# Mutational analysis of a minibinder against a DUF1858 protein

The target was a DUF1858 domain-containing protein from Bacillota, with the sequence: MSEKIIDIKDSVYQICSSYPEIMNILSDMGFTDITKPGMLNTVGRFMTLDKGARLKKLNLDELIDKLNNHGFQIIRR

The starting design was a 72-residue helical minibinder: GPESEEEEKIIEKLAKALIKVLERKAKEGENIKLTREDMKRVKKENPEILKLDPKKERLFIIIAELLMKLLQ

Predicted structure:
């Protein structure tokens, strides 16, 4: 299994800092503005995947599936 | 340095307060938007962050603008 682990409670900033390739995945799924310069360093520090999906009206389960397909394991509590 | 760390903590608290307003609106089926009344209430609830430094007021407005841009 992959060694690439994401806690669902991690900020988007932390996730993209740990795994820069996720920025493109998030952009493709509708998180285009969060990955732009300035936005990631500010709003991204306080946004999580679940909050962002809810606020952008995106399907969280679909996002998690796409991340899984790219070798990321999502830890949920 | 030290000013940068203080600003990060202020940004964190202000951003979390604004995100909480947006989350409540999402849950209650309201338009997910920060209004003038929302900003006024968050300022009232977080006076210690904003009362001593005009730069903190500016940061608050910038964060709100970035959140609204994110959600357009």
């Amino acid at each position: 299994m992959s060694e690439k682990i994401i806690d669902i409670k991690d900020s988007v900033y932390q996730i993209c800092s740990s795994y820069p390739e996720i920025m493109n995945i998030l952009s493709d799924m509708g998180f285009t503005d969060i990955t732009k310069p300035g936005m990631l360093n500010t709003v991204g520090r306080f946004m999580t995947l679940d909050k962002g999906a809810r606020l952008k009206k995106l399907n969280l389960d679909e996002l998690i599936d796409k991340l899984n397909n790219h070798g990321f394991q999502i830890i949920r509590r | 340095g030290p000013e940068s760390e203080e600003e990060e903590k202020i940004i964190e608290k202000l951003a979390k307060a604004l995100i909480k307003v947006l989350e409540r609106k999402a849950k209650e089926g309201e338009n997910i938007k920060l209004t003038r009344e929302d900003m006024k209430r968050v300022k009232k609830e977080n006076p210690e962050i904003l009362k001593l430094d005009p730069k903190k007021e500016r940061l608050f407005i910038i964060i709100a603008e970035l959140l609204m841009k994110l959600l357009q």

The site combined a hydrophobic patch (target Ile34, Met39, Val43, Phe46, Met47 and Leu55) with polar neighbours, including Asp33, Thr42, Lys51 and Lys56. The binder met it with helices 1 and 4 and its C-terminal loop. All structures and binding outcomes were predicted computationally, and none was measured. Each round mutated the working design, meaning the best binder so far.

1. Glutamate 8 was changed to methionine, glutamate 12 to lysine, leucine 22 to glutamine and leucine 71 to isoleucine. Glu8 had no steady partner, while Glu12 touched target Phe46, Leu22 target Leu55, and Leu71 target Leu55 and Lys56. Predicted binding worsened greatly. No reliable complex emerged, perhaps partly because glutamine weakened a hydrophobic contact.

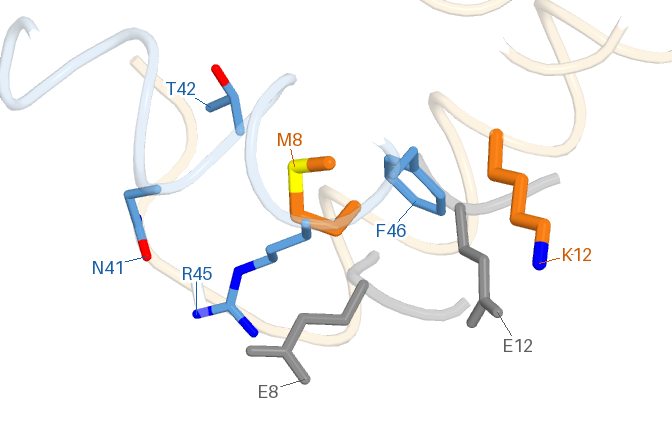
Glutamate 8 to methionine and glutamate 12 to lysine, with old side chains gray, new ones orange, and target residues, including Arg45 and Phe46, blue. The close-ups each come from a single predicted structure, whose polar contacts are dashed; some don't hold up in repeat predictions, and the text doesn't count them.

2. Glutamate 23 became lysine, leucine 67 methionine and leucine 70 aspartate. Glu23 had touched target Lys51 and formed a salt bridge with target Arg54; Leu67 met target Val43; Leu70 lay against target Asp33, Ile34 and Met39, with a backbone hydrogen bond to Lys56. The combination was computed to be highly unfavorable. The binder's placement became uncertain, plausibly through charge repulsion and lost hydrophobic packing.

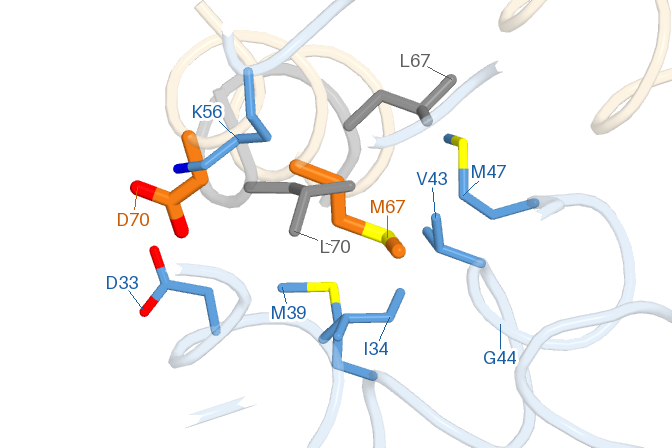
Leucine 70 to aspartate and leucine 67 to methionine, overlaid on the earlier pose near target Asp33 and Val43.

3. Glutamate 23 was shortened to aspartate, and the loop beside target Ile34 and Lys56 received leucine 70 to glutamine and leucine 71 to valine. With these mutations, predicted affinity fell sharply. No dependable pose was found; a polar and a smaller side chain probably covered the patch less well.

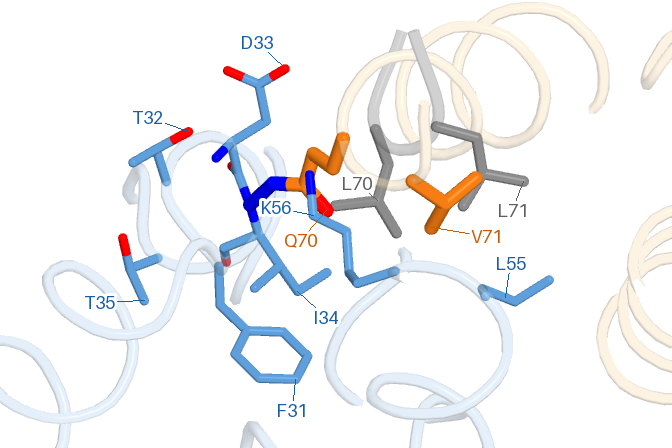
Leucine 70 to glutamine and leucine 71 to valine, near target Ile34 and Leu55.

4. Three helix 1 residues touching target Phe46 were mutated, isoleucine 11 to arginine, glutamate 12 to tyrosine and alanine 15 to glutamate, along with leucine 67 to phenylalanine beside target Val43. So edited, the binder was expected to bind far less strongly. Its contacts were unresolved, but a charged group may have fitted poorly in alanine's small space.

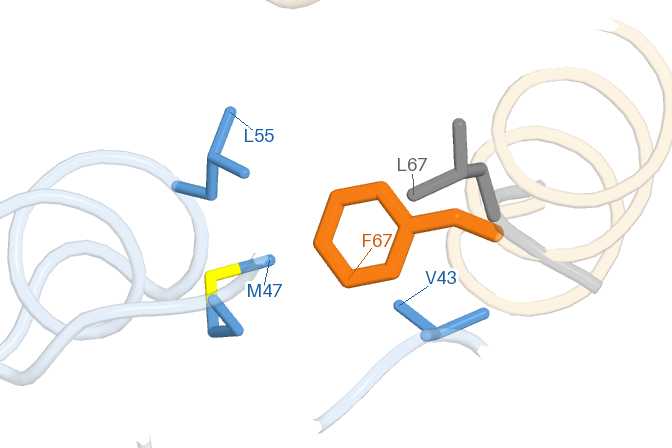
Leucine 67 to phenylalanine, near target Val43, Met47 and Leu55.

5. Alanine 26 and isoleucine 32 both became tyrosine, and leucine 71 glutamine. Ala26 had touched target Arg54, Ile32 grazed target Leu55 and Lys57, and Leu71 met target Leu55 and Lys56. Modelled binding worsened markedly. No clear arrangement remained, possibly because of added bulk or the lost leucine contact.

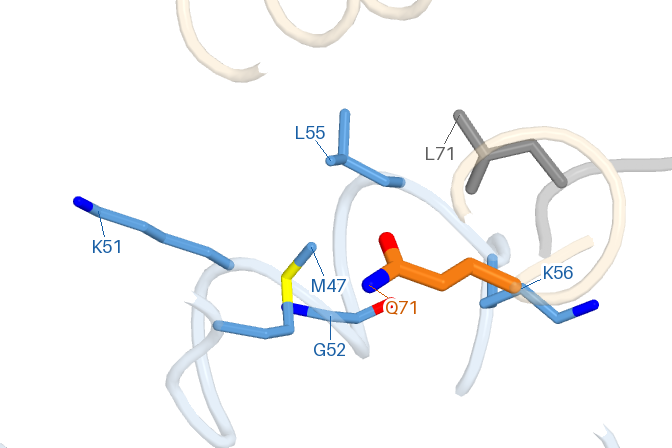
Leucine 71 to glutamine, overlaid on the earlier pose near target Leu55 and Lys56.

6. Glutamate 23, the partner of target Arg54, became tyrosine, while on the hydrophobic patch leucine 70 became histidine and leucine 71 aspartate. The prediction was strongly unfavorable. The binder could not be placed reliably, consistent with losing a salt bridge and two nonpolar contacts together.

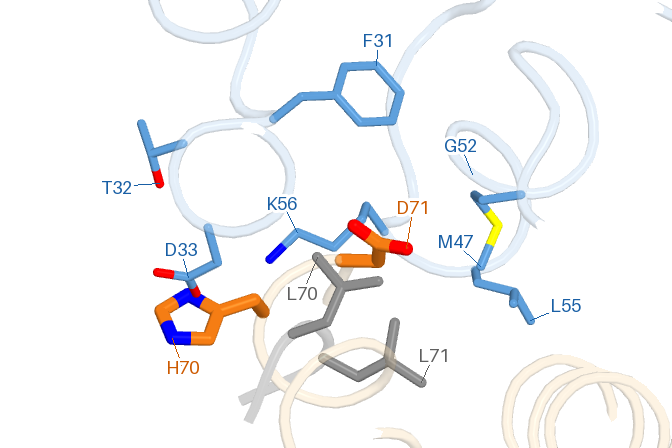
Leucine 70 to histidine and leucine 71 to aspartate, overlaid on the earlier pose near target Asp33 and Leu55.

7. Leucine 22 was changed to glutamate, glutamate 23 to glutamine and leucine 66 to isoleucine. The first two had met target Lys51, Arg54 and Leu55, and the third target Met39 and Thr42. Computed affinity fell steeply. The pose was uncertain, and placing a charge against target Leu55 was one plausible cost.

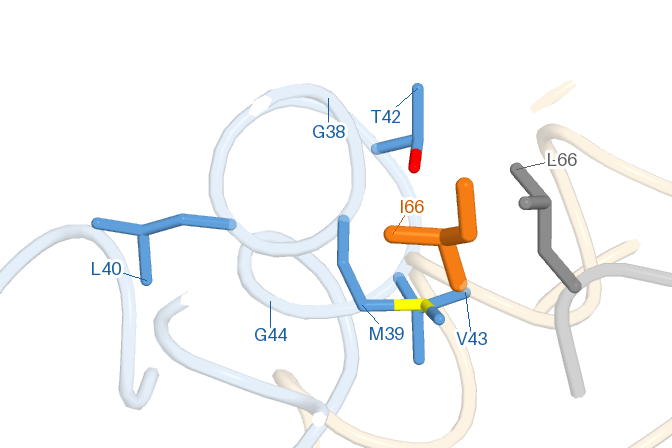
Leucine 66 to isoleucine, overlaid on the earlier pose near target Met39 and Thr42.

8. Still in the starting sequence, isoleucine 32 became valine, leucine 66 glutamine and leucine 70 phenylalanine. Ile32 had been peripheral, whereas both leucines touched target Met39. This variant was predicted to bind more strongly and became the working design. Phe70 kept the backbone hydrogen bond and reached target Phe31, Ile34, Met39, Val43, Met47, Gly52 and Lys56, while Val32 and Gln66 made only glancing contact. Binder Ile63 gained target Phe46, and binder Leu71 lost target Lys56. The ring probably filled the patch better, although it was not tested alone.

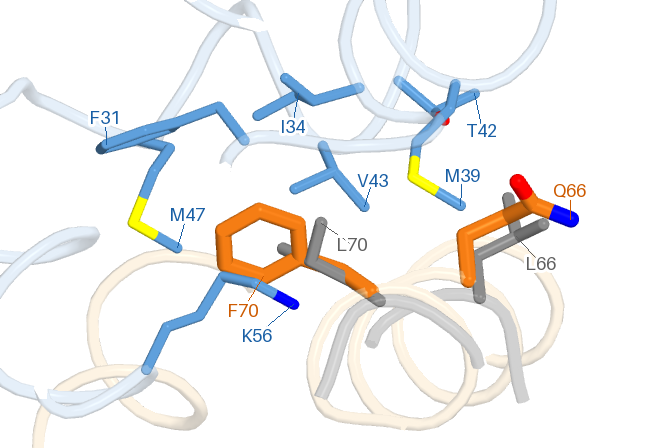
Leucine 70 to phenylalanine and leucine 66 to glutamine, near target Ile34, Met39 and Val43.

9. Isoleucine 19, against target Phe46 and Met47, became phenylalanine; phenylalanine 70, on the patch, became alanine; and leucine 71, against target Leu55, became aspartate. Predicted binding worsened severely. No credible complex formed, likely in part because a methyl group could not replace the ring.

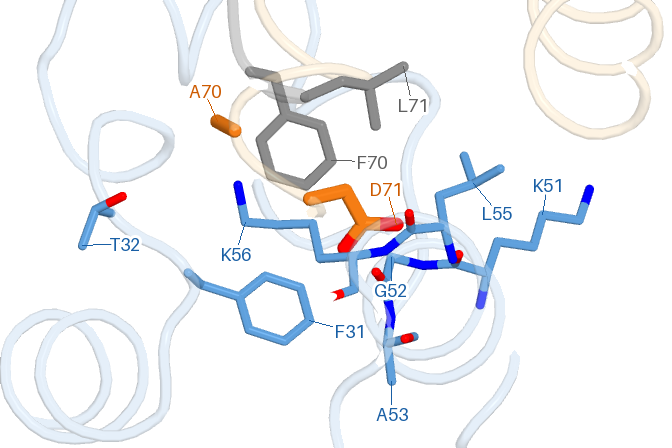
Phenylalanine 70 to alanine and leucine 71 to aspartate, overlaid on the earlier pose near target Phe31 and Leu55.

10. Glutamate 12 was mutated to methionine, glutamine 66 to leucine and phenylalanine 70 to serine. These had respectively touched target Phe46, skimmed the region of target Thr42 and spanned the patch. The set was modelled as very unfavorable. The interface was undefined, suggesting that restoring Leu66 could not offset losing the ring.

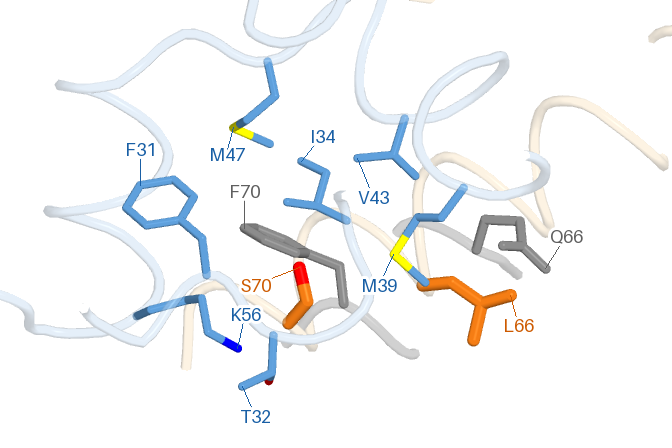
Phenylalanine 70 to serine and glutamine 66 to leucine, overlaid on the earlier pose near target Met39 and Val43.

11. Glutamate 12 became arginine, isoleucine 61 glutamate and leucine 67 phenylalanine. Glu12 had touched target Phe46 and Leu67 target Val43, while Ile61 lacked a steady target contact. Predicted affinity rose, and all three mutations were carried forward. Phe67 touched both target Val43 and Phe46, Arg12 stayed on Phe46, and Glu61 remained off the interface. Binder Ile63 and Gln66 gained target Thr42; Phe70 shifted onto target Asp33, giving up Phe31, Gly52 and the hydrogen bond to Lys56. Aromatic packing may explain the gain, in which case the setback with Phe67 in round 4 reflected its different accompanying residues.

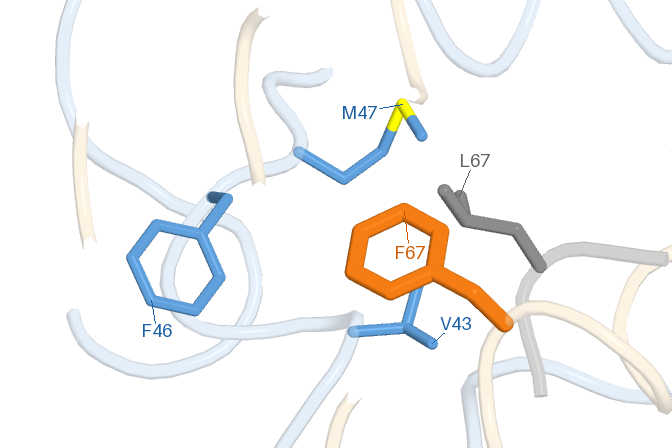
Leucine 67 to phenylalanine, near target Val43, Phe46 and Met47.

12. Glycine 1 was changed to serine, lysine 9 to arginine and leucine 71 to valine. Only Leu71 had steady partners, by now target Lys56 and, through a backbone hydrogen bond, target Asp33. The variant was expected to bind about as strongly and was not retained. Val71 lost these contacts, but Phe70 left target Asp33 for Leu55 and Lys56 and regained its hydrogen bond, perhaps compensating.

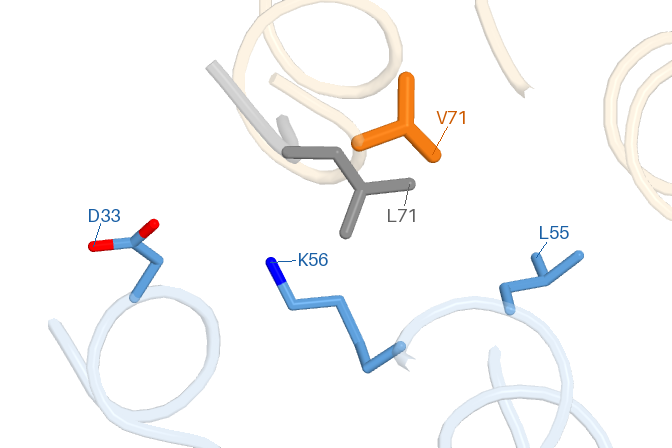
Leucine 71 to valine, near target Asp33, Leu55 and Lys56.

13. Leucine 22 became methionine, glutamate 23 aspartate, phenylalanine 67 tryptophan and phenylalanine 70 arginine. The first pair had touched target Leu55 and Lys51, and both rings met target Val43. Computed binding worsened greatly. No pose could be trusted; arginine may have brought charge into the patch, or tryptophan crowded it.

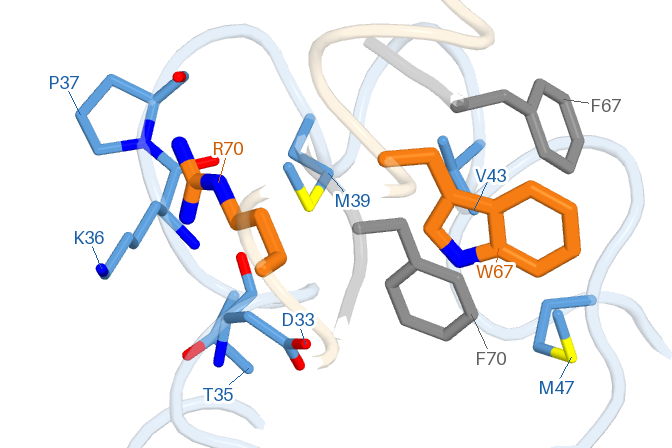
Phenylalanine 70 to arginine and phenylalanine 67 to tryptophan, overlaid on the earlier pose near target Met39 and Val43.

14. Arginine 12 became valine and alanine 15 phenylalanine, both against target Phe46, and phenylalanine 70, against target Asp33, Met39, Val43 and Met47, became isoleucine. The predicted effect was highly unfavorable. The complex was unresolved although every new residue was hydrophobic, suggesting that shape also mattered.

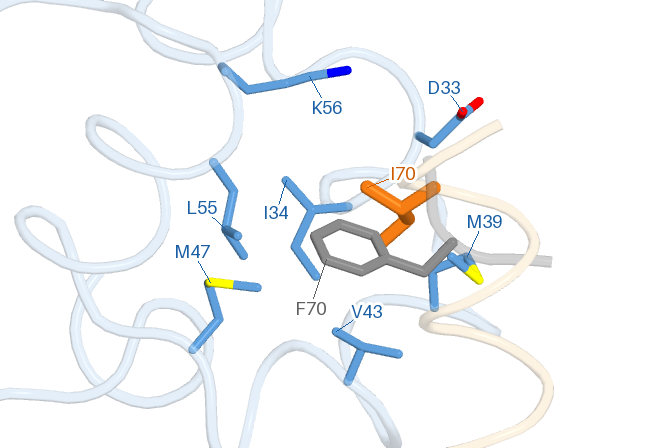
Phenylalanine 70 to isoleucine, near target Ile34, Met39 and Met47.

15. Leucine 22 and glutamate 23, which touched target Leu55 and Lys51, both became tyrosine, and lysine 69, which brushed target Met39, became methionine. Modelled affinity fell sharply. The binder had no well-defined position, possibly because adjacent rings crowded the target helix.

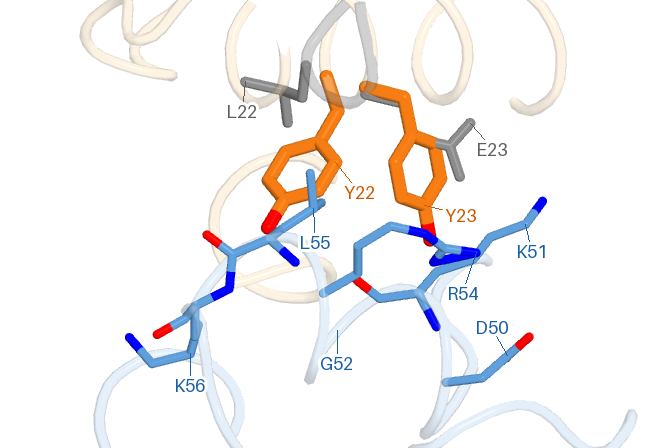
Glutamate 23 to tyrosine and leucine 22 to tyrosine, overlaid on the earlier pose near target Lys51 and Leu55.

16. The binder received glycine 1 to serine, glutamate 7 to aspartate, lysine 27 to glutamate and methionine 39 to leucine, all at positions without steady target contact. It was predicted to bind more strongly and was kept. The new residues also lay off the interface, so contacts did not explain the gain.

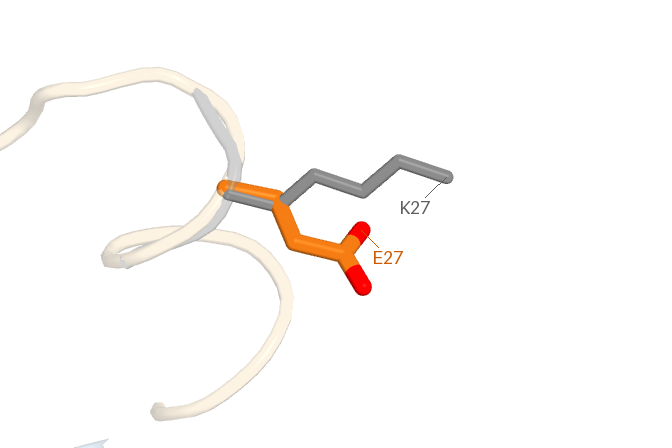
Lysine 27 to glutamate, with no target residue close enough to draw.

The best design combined the mutations of rounds 8, 11 and 16, had a confidently modelled interface, and was predicted to bind far better than the start: SPESEEDEKIIRKLAKALIKVLERKAEEGENVKLTREDLKRVKKENPEILKLDPKKERLFEIIAEQFMKFLQ

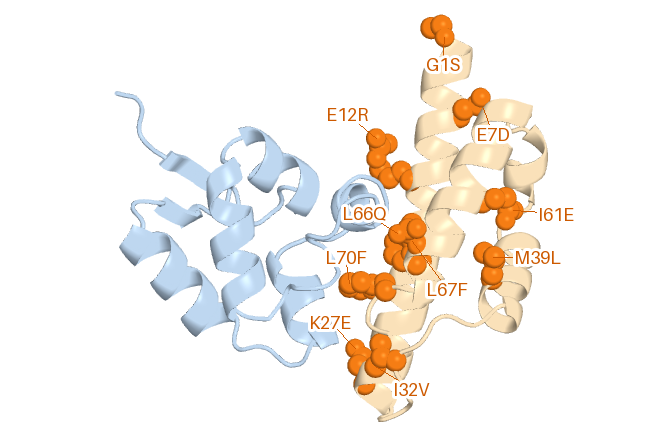
The final complex, with the target pale blue, the binder pale orange and side chains differing from the start as orange spheres.

Overall, the predictions favored phenylalanine at binder position 70, over target Asp33, Ile34, Met39, Val43 and Met47, and at position 67, against target Val43 and Phe46. Binder Arg12, the small Ala15 and the aliphatic Ile19 and Ile63 completed the packing around target Phe46, while Leu22 covered target Leu55 and the polar Gln66 met target Thr42. Binder Leu71 reached target Asp33 and Lys56, though valine was tolerated once both rings were present. Because mutations always came in groups, these individual preferences remained inferences. With that caution, the predictions argued against small, polar, charged or β-branched residues at binder position 70, bulk or charge at 15, and replacing the leucine at 22.